Our target was a bacterial 4a-hydroxytetrahydrobiopterin dehydratase: MAWDQTPERWVREFQFDDFRAAMAFLNRVADVAEELGHHPEIFNVYGRVRLTLTTHDAGNVVTEKDHRLAAAIDALLED

We started from this antibody Fv, numbered sequentially along each chain: VH: QVQLVQSGAEVKKPGASVKVSCKAFGYDLLKKYVHWVRQAPGQGLEWVGWILVLVGLTNYAQKFQGRVTMTRDTSISTAYMELSRLRSDDTAVYYCARLYFLRPENNIWGQGTMVTVSS VL: DIQMTQSPSSVSASVGDRVTIACRASESISSFLNWYQQRPGKAPQLLIYAASKLQSGVPSRFSGSGSGTDFTLTINSLQPEDFATYYCQQSLYYPLTFGGGTKLEIK

The structures came from models, and every effect on binding was predicted from them rather than measured.

We began with heavy N106R, in CDR-H3, which performed about as well as the starting design in silico. The asparagine had no stable partner, and the longer arginine only grazed the target's Asp79. Opposite charges came near each other without forming a salt bridge, and the start remained the running best.

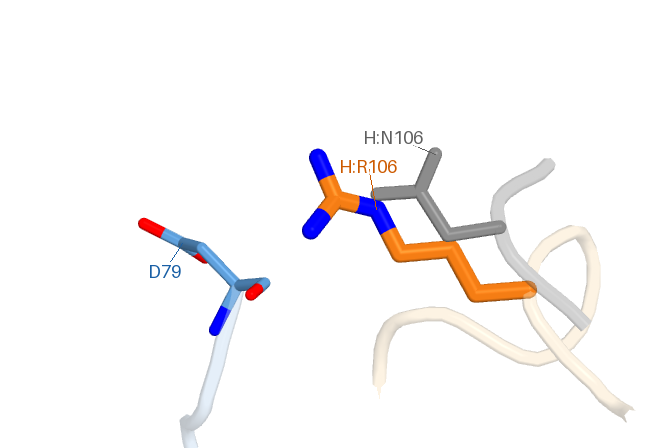
Heavy N106R and target Asp79, with the old side chain in gray, the new one in orange and the target in blue. These views use one predicted model apiece and draw its polar contacts as dashes; the text counts only contacts that most of the models share.

Round two, heavy K32R in CDR-H1, came out level with the running best. Where lysine had brushed the target's Glu78, arginine formed a salt bridge, while light Ser28 lost contact with the target's Arg20. Exchanging one positive side chain for another brought no net gain, so lysine stayed.

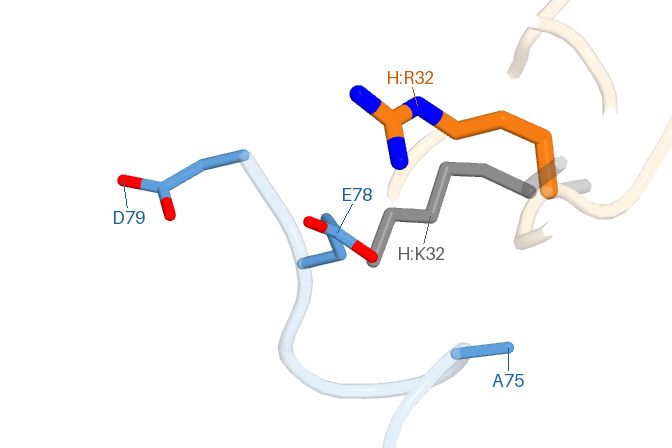
Heavy K32R beside target Ala75, Glu78 and Asp79.

Round three paired light S91G with light L92I in CDR-L3, and the result was a tie. Both positions kept their backbone hydrogen bonds to the target's Arg28, bonds that require no particular side chain. Isoleucine held on to the target's Ala24 but gave up Arg20, which light Ser30 picked up. Neither change was kept.

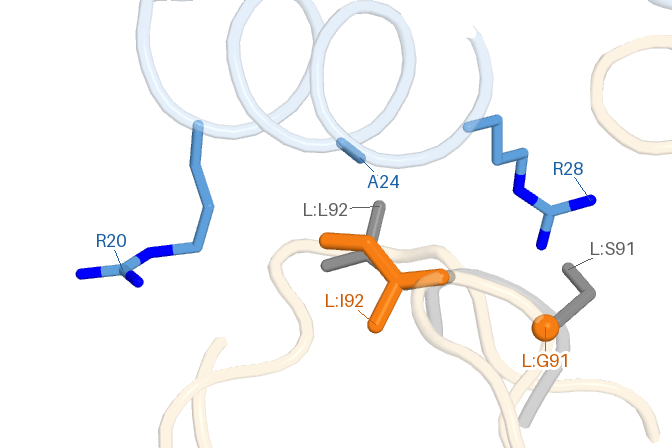
Light S91G and L92I with target Arg20, Ala24 and Arg28.

Next came light S28W, in CDR-L1, which matched the running best in silico. Tryptophan lay against the target's Arg20, as serine had, and added a hydrogen bond to its Asp18. Light Leu92 also reached the target's Ala21. Notice that a richer set of contacts did not make a better design.

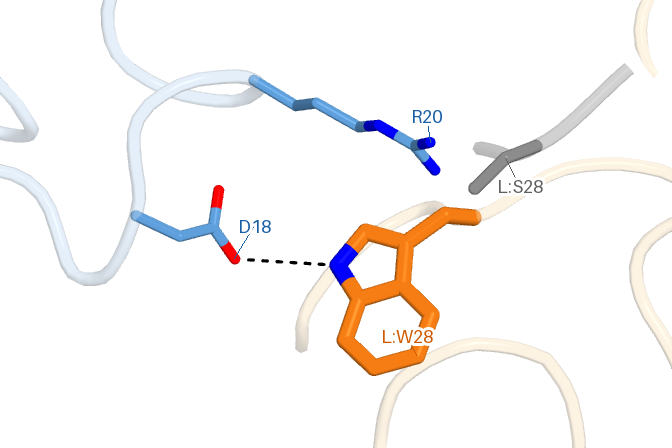
Light S28W near target Asp18 and Arg20.

In round five, heavy Y100R in CDR-H3 and light S30R in CDR-L1 together made little difference. Heavy position 100 shifted from the target's Glu78 to Asp79, without a salt bridge. Light Arg30 leaned on the target's Arg20 and hydrogen-bonded to its backbone, where serine had made only glancing contact. Elsewhere the binder gained packing at the target's Val32 and Arg68 and lost some at Phe16 and Ala21, so the effects may have cancelled.

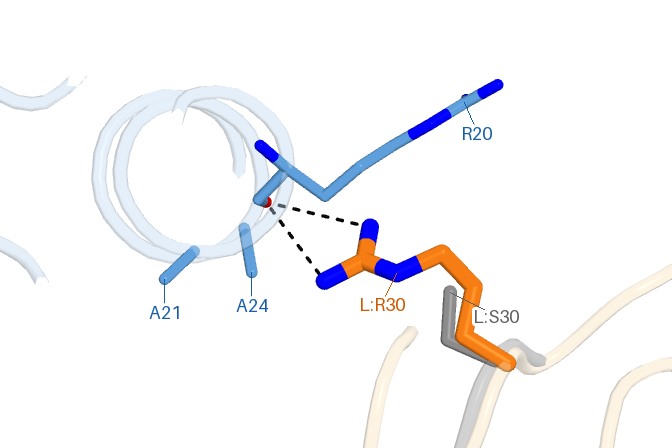
Light S30R with target Arg20, Ala21 and Ala24, the old binder overlaid on the new pose.

Round six combined heavy T58G in CDR-H2 with light S28G, and it drew even with the running best. Heavy Thr58 had no lasting contact, and glycine merely skimmed the target's Glu35. Light position 28 mostly let go of the target's Arg20, which suggested that this contact mattered little.

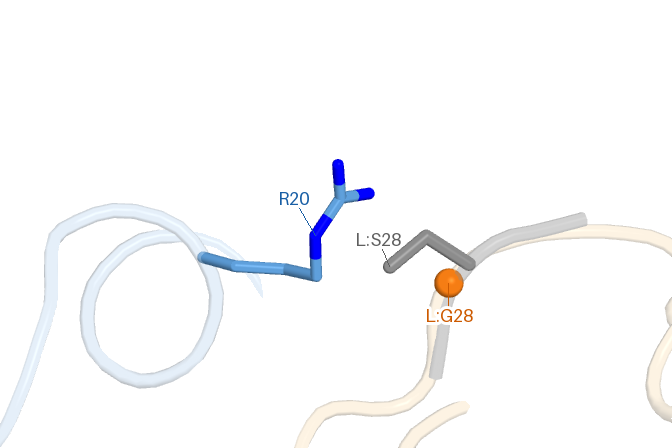
Light S28G next to target Arg20.

What about light S28E? It too performed on a par with the running best. Glutamate rested against the target's Arg20 as serine had, but the salt bridge you might expect never appeared. Large, tiny and acidic residues had now all been tolerated here.

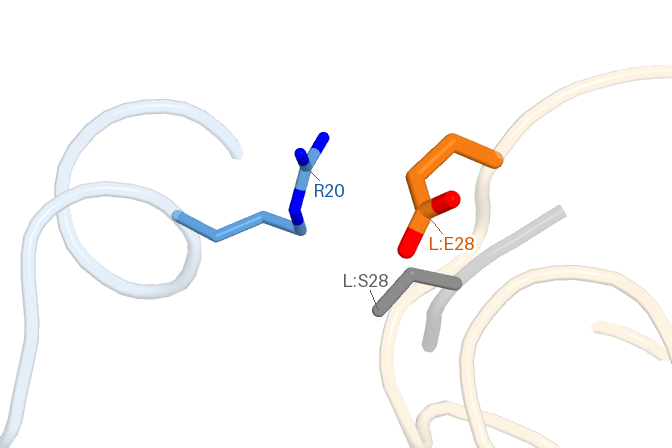
Light S28E and target Arg20.

Round eight, light S91Q, left performance essentially unchanged. The backbone hydrogen bond to the target's Arg28 survived with glutamine, as it had with glycine, so the main chain seemed to be what counted. Some added packing elsewhere, including heavy Phe101 against the target's Ala24, brought no advantage. We were still working from the starting design.

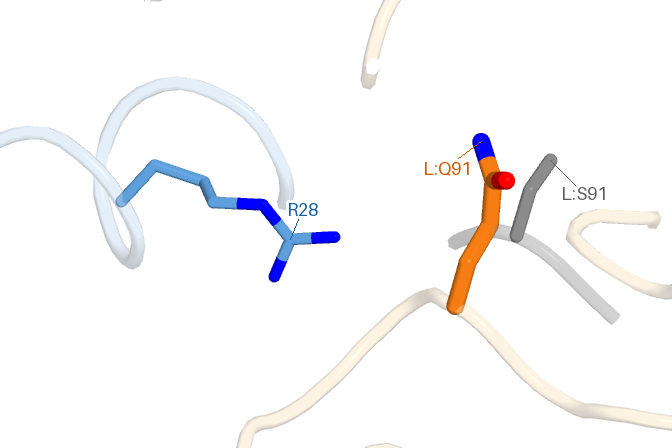
Light S91Q beside target Arg28.

Round nine brought heavy L57I, in CDR-H2, and it outperformed the running best in silico. Leucine and isoleucine both sat against the target's helical residues Val32, Glu35 and Leu36. Isoleucine branches closer to the backbone and perhaps fitted that largely nonpolar patch better. Heavy Phe101 also met the target's Ala24, but it had done so in tied rounds, so the contacts alone did not explain the gain. We carried L57I forward.

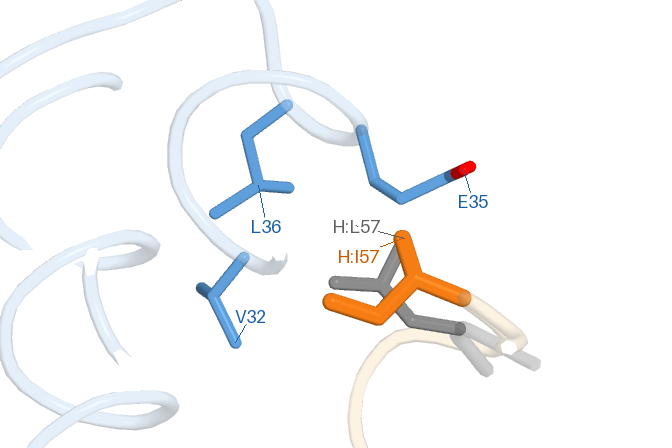
Heavy L57I with target Val32, Glu35 and Leu36.

On that background, heavy K32N underperformed in silico. In the new running best, the lysine formed a salt bridge with the target's Glu78, whereas the shorter, neutral asparagine just brushed its Ala75. Recall that arginine had been tolerated here. Together, those results suggested a preference for a long, positive side chain facing the target's acidic tail.

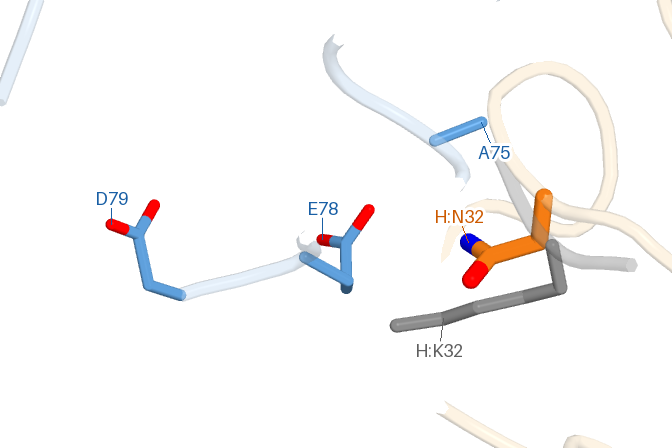
Heavy K32N near target Ala75, Glu78 and Asp79.

With light Y94L, in CDR-L3, round eleven underperformed the running best. Leucine lay against the target's Arg28 just as tyrosine had, so the contacts gave no clear reason. One possibility was that arginine's flat, charged end preferred an aromatic ring to an aliphatic neighbour.

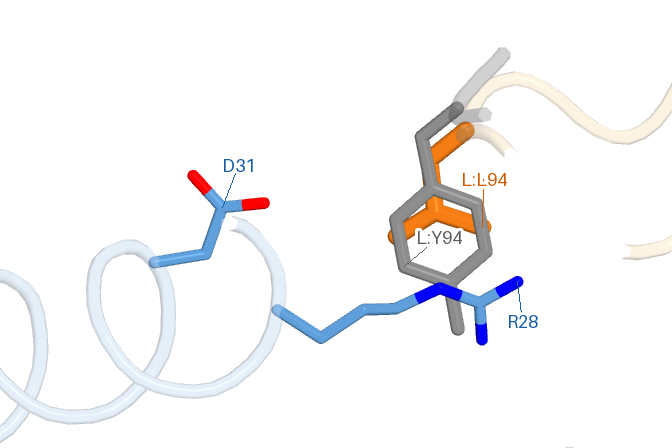
Light Y94L with target Arg28 and Asp31.

One position over, light Y93Q held level in silico. Tyrosine had covered the target's Ala24, while glutamine made only faint contact with its Arg28. Light Ser28 and Ser30 also lost their respective contacts with the target's Arg20 and Asp18. All of these appeared dispensable, though the change was not adopted.

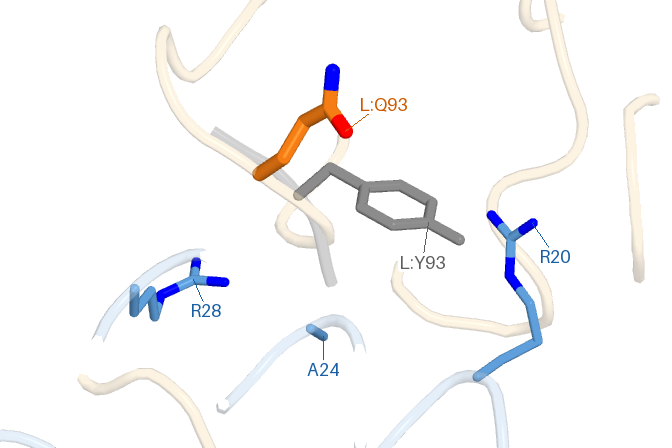
Light Y93Q alongside target Arg20, Ala24 and Arg28.

Round thirteen tried heavy Y33W, in CDR-H1, and the variant underperformed in silico. Tyrosine had nestled among the target's Val32, Ala75 and Leu76 and hydrogen-bonded to the backbone of Ala72. Tryptophan kept Val32 and Leu76 but bonded to the backbone of Ala75 instead. Among other losses, heavy Leu102 came away from the target's Leu77. The larger ring probably disturbed a close fit, and tyrosine stayed.

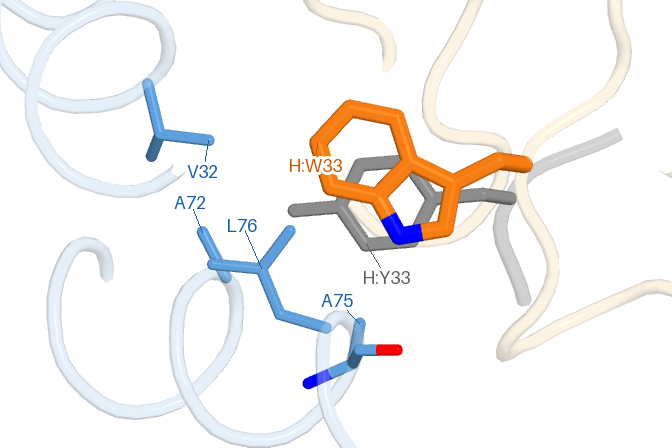
Heavy Y33W among target Val32, Ala72, Ala75 and Leu76.

Then heavy R98H in CDR-H3 arrived with light F32W in CDR-L1, and the pair tied with the running best. Histidine dropped the arginine's marginal contact with the target's Glu78, and tryptophan covered the target's Ala21 as phenylalanine had. A new hydrogen bond from heavy Asn59 to the target's Asp31 came with no overall benefit.

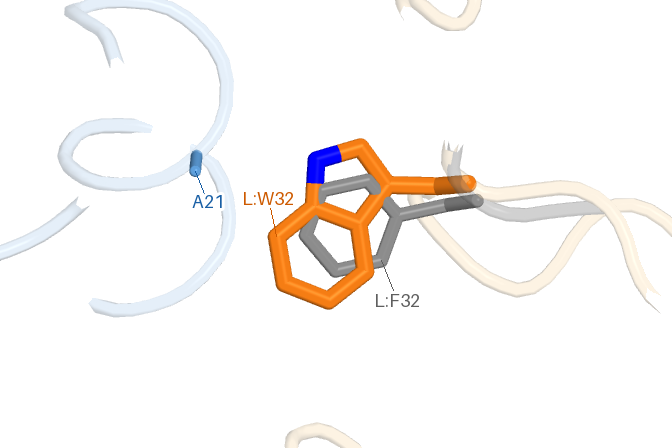
Light F32W beside target Ala21.

In round fifteen, light Y94E underperformed the running best in silico. Glutamate kept tyrosine's contact with the target's Arg28 and even added a salt bridge, but it also sat close to the target's negatively charged Asp31. Repulsion may have contributed. Yet neutral leucine had also done worse, so loss of the tyrosine ring was the simpler inference covering both.

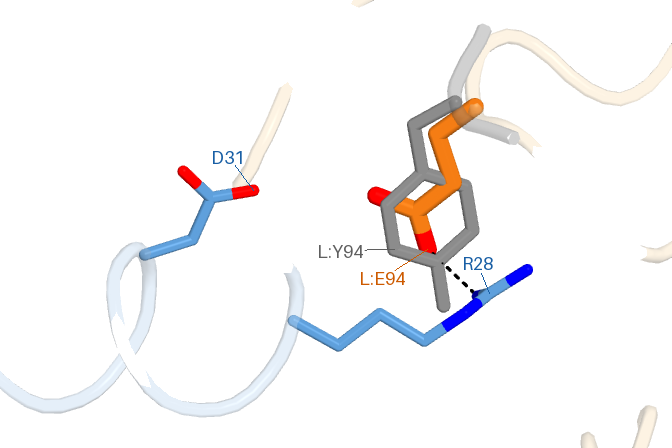
Light Y94E with target Arg28 and Asp31.

Heavy V55L, in CDR-H2, came next and outperformed the running best in silico. Valine had rested on the target's Arg68. Leucine, one carbon longer, kept that contact and extended to the target's Leu36, plausibly burying more of the nonpolar patch that heavy Ile57 also touched. This variant became the running best.

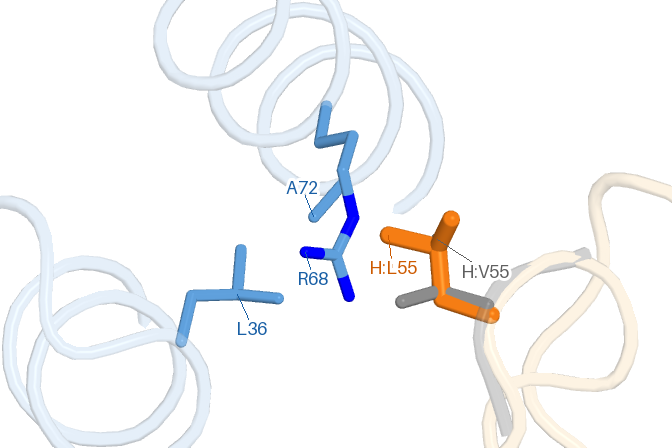
Heavy V55L near target Leu36, Arg68 and Ala72.

Round seventeen joined heavy N106R to light Y93N, and in silico the combination outperformed the running best. Where heavy Asn106 had lacked a partner, arginine now formed a salt bridge with the target's Asp79. Light Asn93 traded tyrosine's packing for slight contacts with the target's Ala24, Asn27 and Arg28. You might want to credit the salt bridge, but N106R alone had tied on the starting background, and Y93N was never tried alone. The gain belonged to the pair, and we kept both.

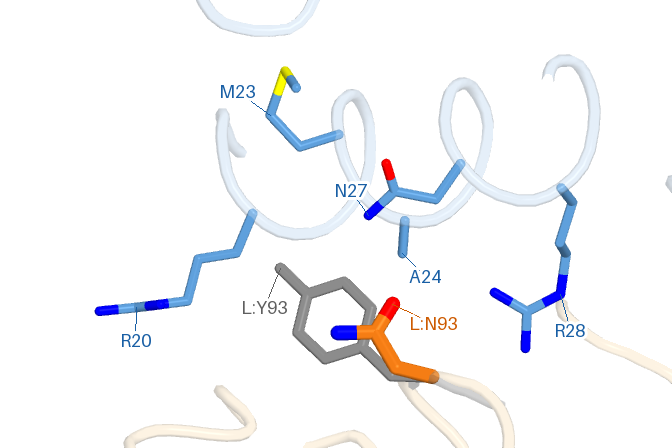
Light Y93N with target Arg20, Met23, Ala24, Asn27 and Arg28.

Round eighteen took light L92I by itself, and it performed much like the running best. As in round three, isoleucine lost the target's Arg20 while retaining Ala24 and the backbone hydrogen bond to Arg28. Contact with Arg20 again looked optional, and leucine remained.

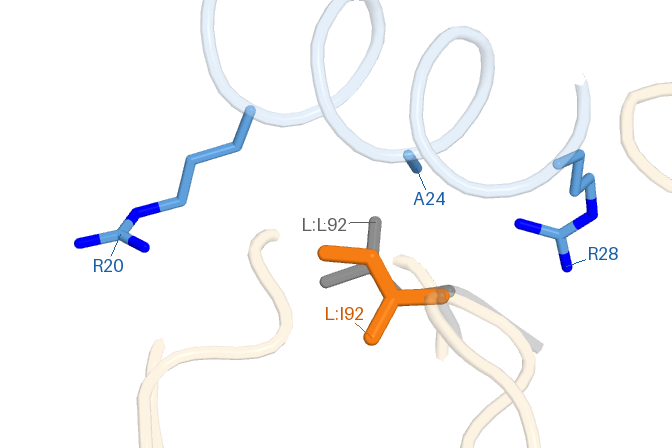
Light L92I beside target Arg20, Ala24 and Arg28.

The best design overall therefore carried heavy V55L, L57I and N106R together with light Y93N. It outperformed the start by a wide margin in silico, and its interface was predicted with confidence.

This was its sequence: VH: QVQLVQSGAEVKKPGASVKVSCKAFGYDLLKKYVHWVRQAPGQGLEWVGWILVLLGITNYAQKFQGRVTMTRDTSISTAYMELSRLRSDDTAVYYCARLYFLRPERNIWGQGTMVTVSS VL: DIQMTQSPSSVSASVGDRVTIACRASESISSFLNWYQQRPGKAPQLLIYAASKLQSGVPSRFSGSGSGTDFTLTINSLQPEDFATYYCQQSLNYPLTFGGGTKLEIK

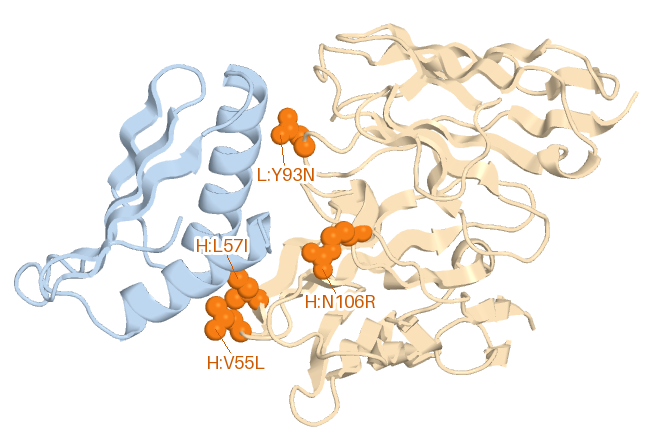
The whole final complex, with the target in pale blue, the binder in pale orange and side chains that differ from the start as orange spheres.

So what did this target want from a binder? The predictions favored well-fitted aliphatic side chains in CDR-H2: isoleucine at heavy 57 against the target's Val32, Glu35 and Leu36, and leucine at heavy 55 spanning its Leu36 and Arg68. They favored tyrosine at heavy 33, between the target's Val32 and its Ala72 to Leu76 stretch, and tyrosine at light 94 against its Arg28. Facing the target's acidic tail, they favored lysine or arginine at heavy 32 for Glu78. Arginine at heavy 106 reached the neighbouring Asp79, though a benefit was seen only together with light Asn93.

Heavy Phe101 lay on the target's Ala24, Phe25 and Arg28, and heavy Leu102 on its Phe16 and Leu77, while heavy Trp50 and Leu52 met its Val32 and Ala72. These were never varied, so their importance rested on the modelled structure alone. Light 91 and 92 held the target's Arg28 through their backbones and accepted the side chains tried, and changes around the target's Arg20 offered little.

For predicted binding, the things to avoid were a short, neutral residue at heavy 32, a bulkier ring at heavy 33, and giving up the tyrosine at light 94, even in exchange for a salt bridge.